The starting design is a helical minibinder of 64 residues that lays its second and third helices against a BON domain-containing protein from Ideonella sp. All structures and binding effects here are computed predictions, with no experimental measurements behind them.

Target: MSFDREAGTDLLAANAASAAGDEVAAVVTPAALCRAIEARLGALGLRAEHLEVAFDPARSTVRVSGCAASQDTRERILLCCGNVRGVAAVDDRMTVVMPSEVSRWRFVQPGDTLARIASDLYRDARREQHLRAANQPLIGETDELQPGWLLRVPG

Starting design: SSRKEAAEALYKALLKRMEKEGIKISEKSKAKLRAILLNLFGQGLPEAAIAVGEYIIEELKKRQ

Backbone model:
């Protein structure tokens, strides 16, 4: 699943990371990004059995594995792993205990709002709250969408 | 702000831990560690800041 590597949360303060002779810079690596992603998932209550997150810097790809209780939880994990600065793709290796309908996915374009996306994809702007709920915790309290986010569009 | 205070507290706790464990790093590295913690706390990610900070310390121990 492809994401915009220039969008999403900046977990490692990338601009602070590149001085020669800096012992901390030498250890702020793809593994640190994985630790930050895992900690964020835990803090958000997004759980799966044997959840593992790995990052391949050559492909800018997060691999996520584990067994989620539901398709909804699996997709929220994908949402939060992929919308991270520096991530271009998520390789989804998760399984689900209780399968359900798979969501569509849509990139946020400049000027998009939840109401407009709901009108476009559901033909019903009132489905905005359904769309908003499906994309927590990414969206947060302001409802401001960031261009380049990949949003989940449930059935 | 309280997020800045929390980041500074974690930073100081990590510096004390490094001193106890004999880990020595440059002033440049201390500044970078502080900047990483401030950034994560500033984004409302205290658990990520703790996890990354602890990861950094453990990796520095290996490279003594």
């Amino acid at each position: 699943m492809s994401f915009d590597r220039e969008a999403g949360t900046d977990l490692l303060a990338a601009n602070a990371a590149s001085a020669a002779g800096d012992e901390v810079a030498a250890v702020v690596t793809p593994a640190a990004l994985c630790r930050a992603i895992e900690a964020r998932l835990g803090a958000l209550g997004l759980r799966a059995e044997h959840l593992e997150v790995a990052f391949d810097p050559a492909r800018s790809t997060v691999r996520v594995s584990g067994c989620a209780a539901s398709q909804d939880t699996r997709e929220r994990i994908l949402l939060c792993c992929g919308n991270v600065r520096g991530v271009a793709a998520v390789d989804d290796r998760m399984t689900v205990v209780m399968p359900s309908e798979v969501s569509r996915w849509r990139f946020v374009q400049p000027g998009d709002t939840l109401a407009r996306i709901a009108s476009d994809l559901y033909r019903d702007a009132r489905r905005e709250q359904h769309l908003r709920a499906a994309n927590q915790p990414l969206i947060g309290e302001t409802d401001e969408l960031q261009p380049g986010w990949l949003l989940r569009v449930p059935g | 702000s309280s997020r800045k205070e929390a980041a500074e507290a974690l930073y100081k706790a990590l510096l004390k831990r490094m001193e106890k464990e004999g880990i020595k790093i440059s002033e440049k590295s201390k500044a970078k560690l502080r900047a990483i913690l401030l950034n994560l706390f500033g984004q409302g990610l205290p658990e990520a800041a703790i996890a990354v900070g602890e990861y950094i310390i453990e990796e520095l121990k290996k490279r003594q």

The binder's second helix runs along target residues Asp10 to Ala25, making hydrogen bonds and a salt bridge. Its third helix covers a more hydrophobic surface that includes the target's Val24, Val27, Ala32 and Ala36. Each round makes replacements in the working design, the best binder so far, and they carry forward only if predicted binding improves.

Round 1 changes serine 26 to asparagine and glutamate 59 to lysine. The serine hydrogen-bonds to target Glu23, and the glutamate rests on target Val27. The result is predicted to be on par with the working design. Lys59 still meets that valine, while Asn26 bonds to the backbone of target Gly21 instead, so gained and lost bonds may cancel.

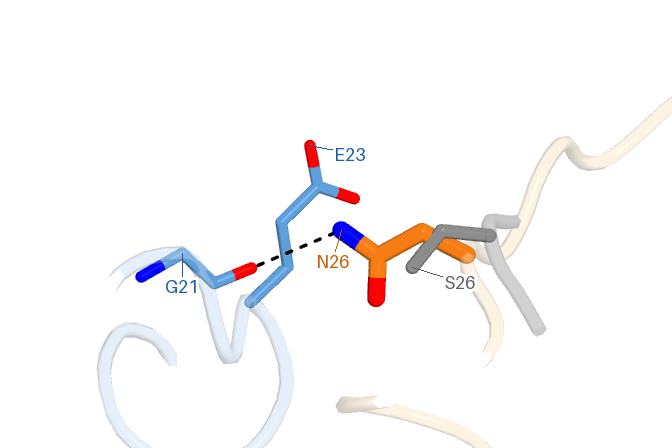
Serine 26 to asparagine near target Gly21 and Glu23, with the old side chain gray, the new one orange and target residues blue. Each close-up shows one of several predicted models, with close polar atoms joined by dashes; the description keeps to bonds found in a majority of the models.

Round 2 changes alanine 13 to tyrosine, at a first-helix position with no lasting target contact. In predicted binding, it matches the working design. The ring finds no partner on the target either, which probably explains this.

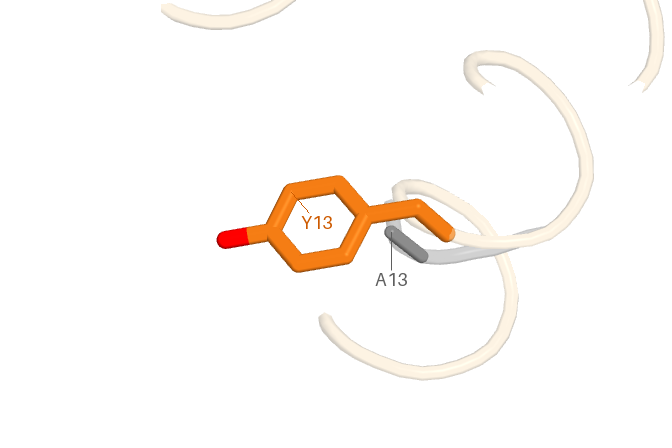
Alanine 13 to tyrosine, with no target residue nearby.

Round 3 changes lysine 32 to arginine and phenylalanine 41 to tyrosine. The lysine forms a salt bridge with target Asp22 and bonds to the backbone of target Ala16; the phenylalanine is outside the interface. The pair is predicted to make the binder stick more tightly, and both carry forward. Arg32 keeps the salt bridge and shifts its hydrogen bond to target Ala17. Its broader charged group may fit better, though Tyr41 could help indirectly.

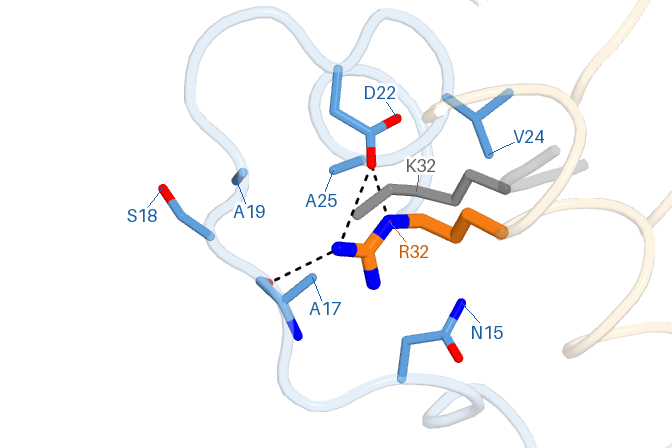
Lysine 32 to arginine among target Ala17, Asp22, Val24 and Ala25.

Round 4 changes isoleucine 25 to methionine and valine 52 to leucine. The isoleucine touches target Glu23, and the valine meets target Leu12 and Ala36. Relative to the working design, this is modelled as a far poorer binder. No reliable bound arrangement emerges; perhaps leucine overfills a snug site.

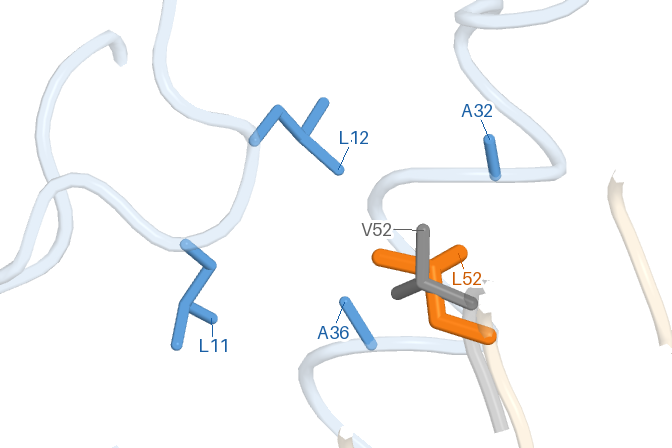
Valine 52 to leucine near target Leu12 and Ala36.

Round 5 changes tyrosine 55 to tryptophan and isoleucine 56 to methionine. The tyrosine covers target Ala31, Ala32 and Arg35, and the isoleucine covers target Val24, Val27 and Val28. With both included, the binder is expected to underperform the working design badly. Its placement becomes uncertain, possibly because two central side chains change shape at once.

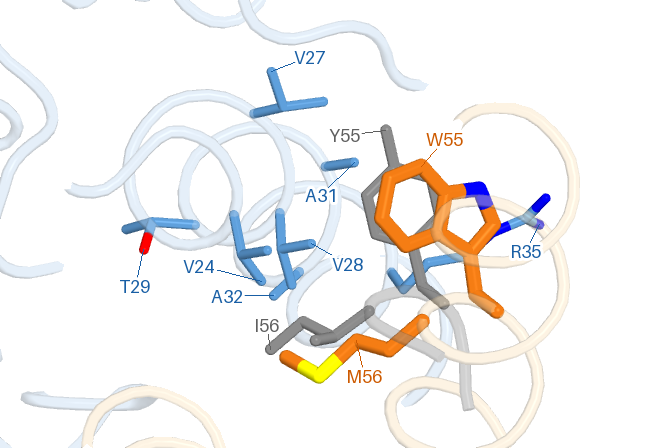
Tyrosine 55 to tryptophan and isoleucine 56 to methionine near target Val24, Val27, Ala32 and Arg35.

Round 6 changes asparagine 39 to isoleucine and leucine 45 to valine. The asparagine bonds to the backbone of target Asp10, and the leucine leans on target Arg40. The predicted affinity trails that of the working design. Ile39 touches target Ala13 but cannot make the hydrogen bond, and Val45 still meets the arginine with a shorter side chain. Either change could be responsible.

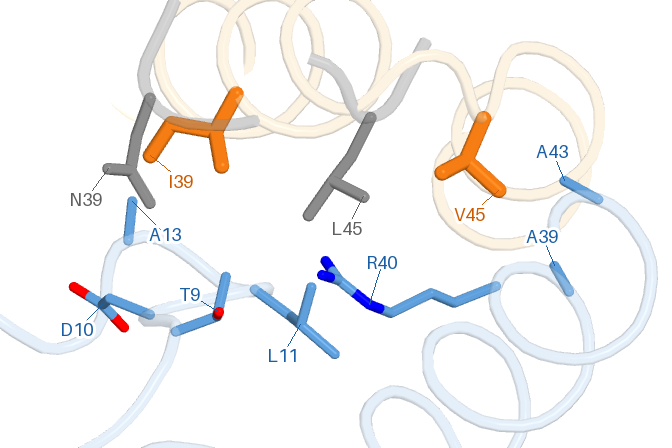
Asparagine 39 to isoleucine and leucine 45 to valine near target Asp10, Ala13 and Arg40.

Round 7 changes lysine 12 to glutamate, away from the interface. Computed binding is level with the working design. The glutamate also stays clear of the target, so the charge reversal probably goes unfelt.

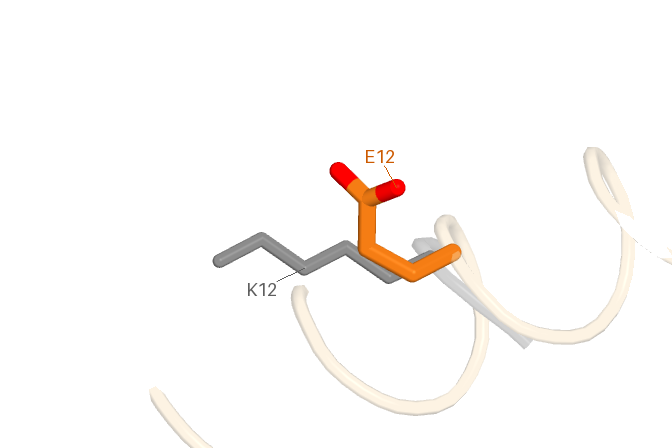
Lysine 12 to glutamate, with no target residue in range.

Round 8 changes isoleucine 50 to lysine, at a third-helix position without steady target contact. In the prediction, it underperforms the working design. No dependable pose results, and contacts do not explain the loss. A charge here may disturb the binder's own hydrophobic packing.

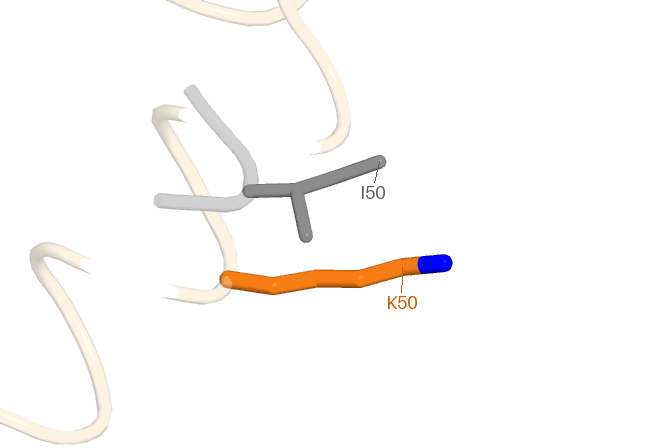
Isoleucine 50 to lysine, with no target residue close by.

Round 9 changes leucine 33 to tryptophan and glutamate 59 to isoleucine. The leucine grazes target Val24, and the glutamate lies against target Val27. Put simply, the binder is expected to stick less tightly. It cannot be placed with confidence, so crowding by the large ring is only one possible cause.

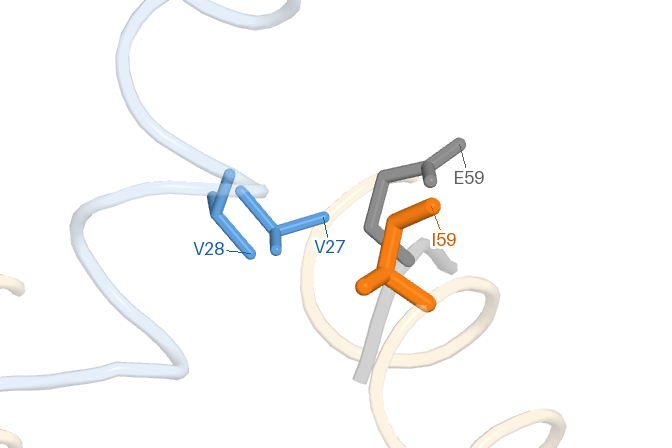
Glutamate 59 to isoleucine beside target Val27 and Val28.

Round 10 changes alanine 48 to valine. The alanine only just reaches target Ala36 and Ala39. Relative to the working design, this is predicted to be a far better binder, and the replacement is kept. Val48 sits firmly against both alanines and target Arg40. Its two extra methyl groups probably fill a gap over the small target side chains, burying more hydrophobic surface.

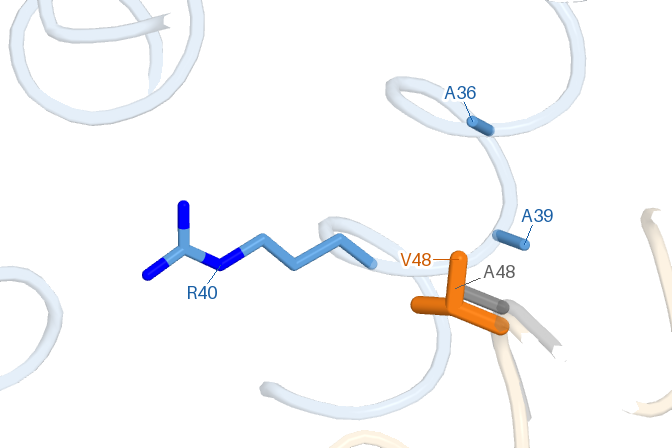
Alanine 48 to valine against target Ala36, Ala39 and Arg40.

Round 11 changes alanine 13 to arginine, off the interface, and valine 48 to proline, on the patch just described. With these included, the binder is expected to fall short of the working design. Arg13 makes no steady contact, and Pro48 touches the same residues as valine. Proline lacks a backbone amide hydrogen and may distort the helix or fit less well.

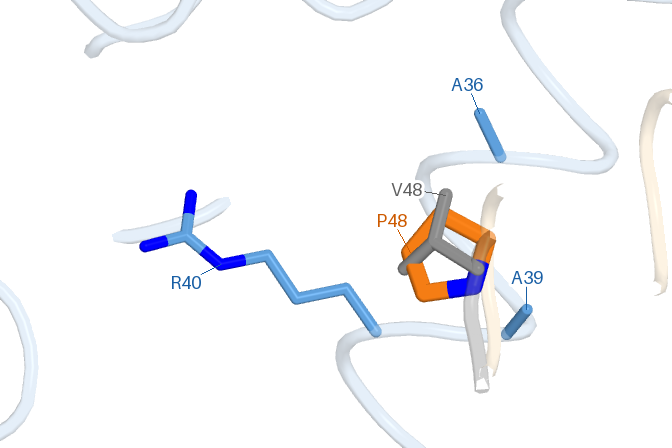
Valine 48 to proline against target Ala36, Ala39 and Arg40.

Round 12 changes alanine 51 to methionine and leucine 60 to tryptophan. The alanine brushes target Arg35 and Ala39, and the leucine meets target Glu23 and Val27. The computed affinity falls far below that of the working design. Met51 presses closer to its neighbors, Trp60 moves to target Val24, and binder Ser26 and Ser29 lose bonds to the target backbone. The added bulk may pry this end apart.

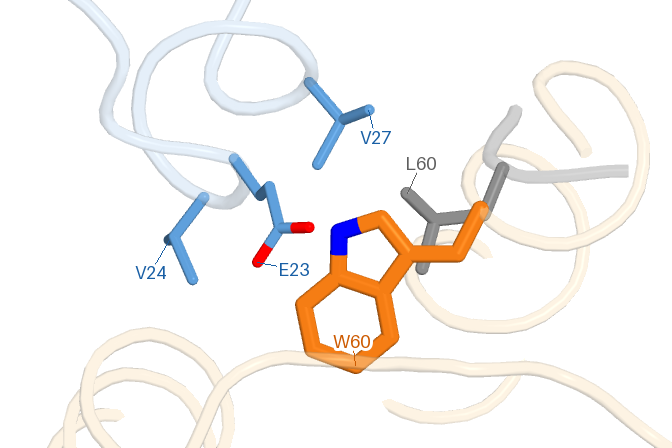
Leucine 60 to tryptophan near target Glu23, Val24 and Val27.

Round 13 changes arginine 32 to tyrosine and isoleucine 57 to valine. The arginine pairs with target Asp22 and touches target Val24 and Ala25; the isoleucine has no steady target contact. The prediction is a better binder, and both replacements join the working design. Tyr32 trades the salt bridge for a bond to the backbone of target Leu12 and added contact with target Ala16, Ala17 and Val28. A ring plausibly suits this nonpolar patch, but Val57, still off the interface, may contribute through the binder's own packing.

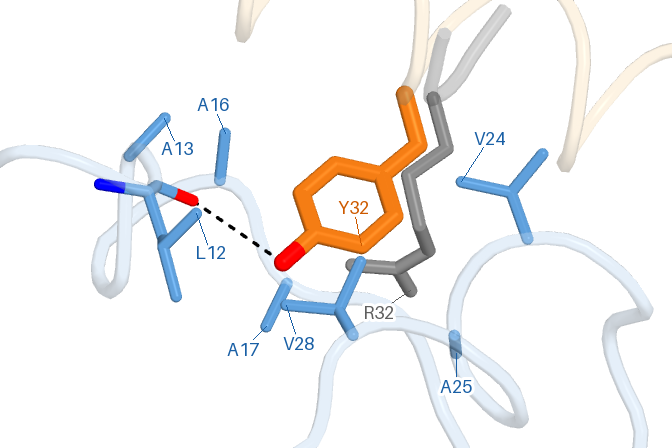
Arginine 32 to tyrosine among target Leu12, Ala16, Ala17 and Val28.

Round 14 changes tyrosine 55 to methionine and arginine 63 to proline. The tyrosine spans target Ala31, Ala32 and Arg35, and the arginine touches target Val27. As modelled, the pair greatly underperforms the working design. Met55 keeps the same neighbors, while Pro63 loses contact. Both the missing flat ring and a disrupted helix end could matter.

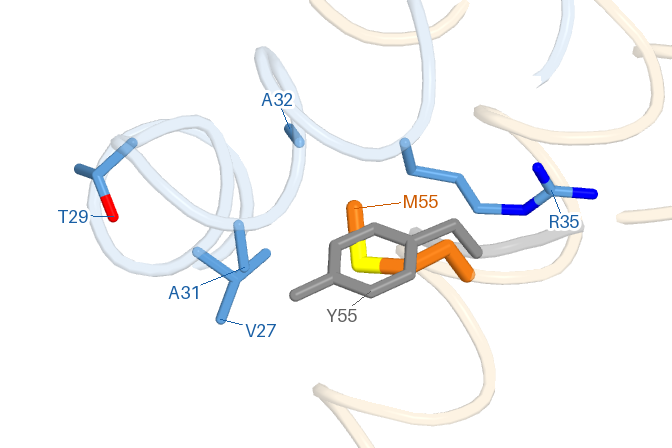
Tyrosine 55 to methionine near target Ala31, Ala32 and Arg35.

Round 15 changes alanine 35 to leucine and valine 48 to alanine. The alanine skims target Ala13 and Ala16, and the valine covers target Ala36, Ala39 and Arg40. The binder is predicted to stick far less tightly. Leu35 adds little contact, and Ala48 scarcely reaches the target, probably reopening the gap that valine fills.

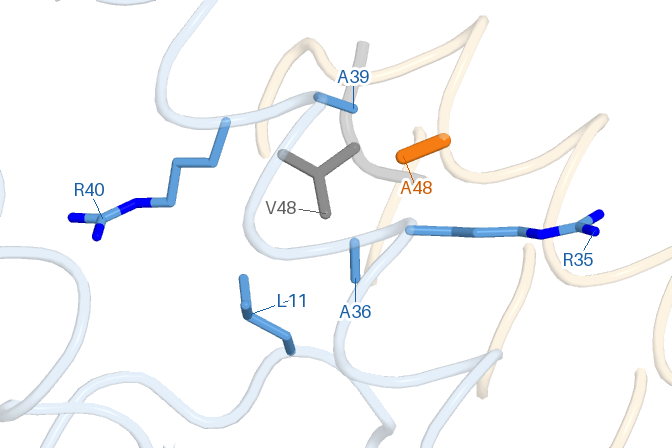
Valine 48 to alanine near target Ala36, Ala39 and Arg40.

Round 16 changes serine 29 to methionine and arginine 63 to tryptophan. The serine hydrogen-bonds to target Glu23 and Val24, and the arginine rests on target Val27. The modelled result is an equivalent binder. Met29 lies against all three, while Trp63 only brushes target Ala26. New hydrophobic contact may offset the lost hydrogen bonds.

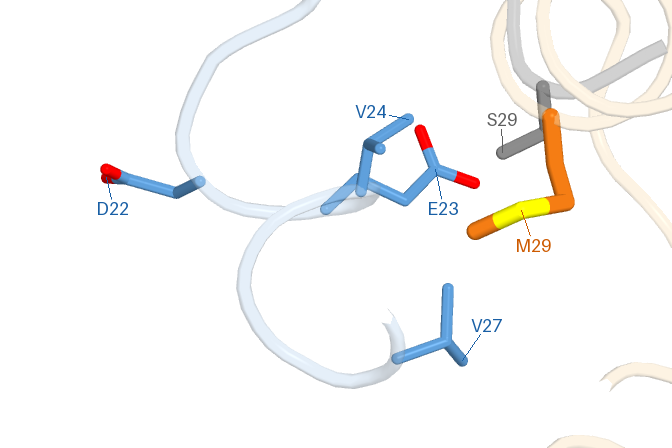
Serine 29 to methionine beside target Glu23, Val24 and Val27.

Round 17 changes glutamate 59 to isoleucine and arginine 63 to isoleucine. Both old residues touch target Val27. With this pair, the binder is expected to underperform the working design. Ile59 keeps the contact, but Ile63 hardly reaches. Isoleucine's shorter, branched shape may suit this helix end less well.

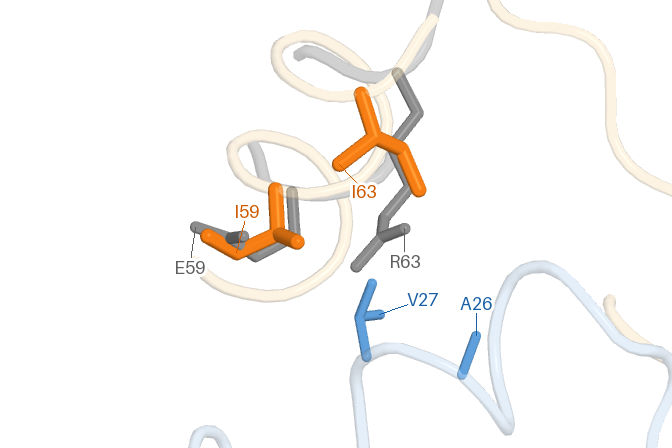
Glutamate 59 and arginine 63 to isoleucine near target Ala26 and Val27.

Round 18 changes alanine 13 to tyrosine, outside the interface, and tyrosine 32 to arginine, where the ring covers the patch around target Ala16 and Val28. The predicted affinity about equals that of the working design. Arg32 restores the salt bridge to target Asp22, and Tyr13 stays clear. Since Tyr13 alone is neutral in round 2, arginine and tyrosine seem comparable at position 32, which cautions against crediting round 13 to the ring alone.

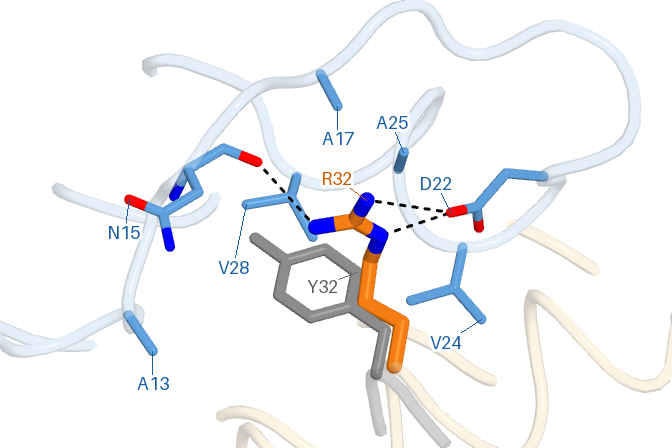
Tyrosine 32 to arginine near target Asp22, Val24 and Ala25.

Round 19 changes alanine 35 to leucine and asparagine 39 to serine. The alanine grazes target Ala13 and Ala16, while the asparagine bonds to target Asp10 and touches target Ala13. Predicted binding is on par with the working design. Both new residues make only glancing contact, suggesting that the hydrogen bond is dispensable and that the loss in round 15 comes mainly from position 48.

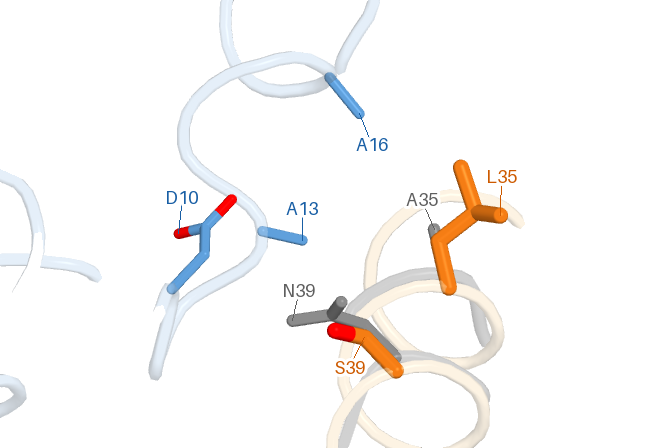
Asparagine 39 to serine and alanine 35 to leucine near target Asp10, Ala13 and Ala16.

The best design overall comes from round 13 and carries Tyr32, Tyr41, Val48 and Val57. It is predicted to bind far better than the start, with a confidently modelled interface.

Final design: SSRKEAAEALYKALLKRMEKEGIKISEKSKAYLRAILLNLYGQGLPEVAIAVGEYIVEELKKRQ

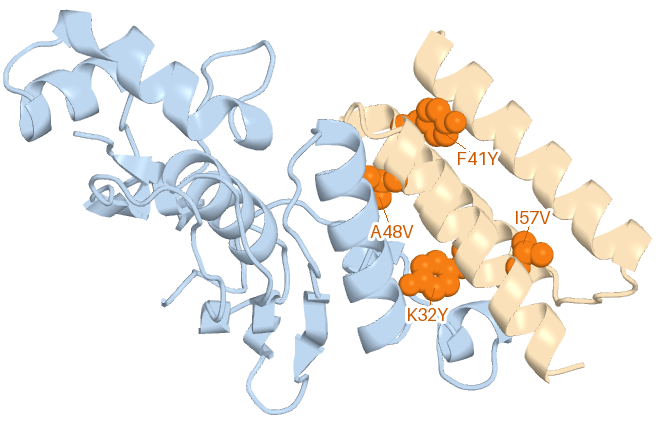
The final complex, with the target pale blue, the binder pale orange and side chains that differ from the start as orange spheres.

The predictions favor a closely fitted hydrophobic face on the binder's third helix. The clearest preference is valine at position 48, over target Ala36, Ala39 and Arg40. Binder Val52, Tyr55, Ile56 and Leu60 extend that face and are best retained, although each is altered only alongside another replacement. On the second helix, position 32 accepts either an arginine that pairs with target Asp22 or a tyrosine that covers the nearby alanines and valines. Binder Ser26, Ser29 and Asn39 supply hydrogen bonds but appear more open to change.

The predictions disfavor extra bulk where the third helix already fits, proline within that helix, lysine at binder position 50, and isoleucines at positions 59 and 63 together. They favor adding a little hydrophobic volume where a side chain falls just short of this target's alanine-rich surface.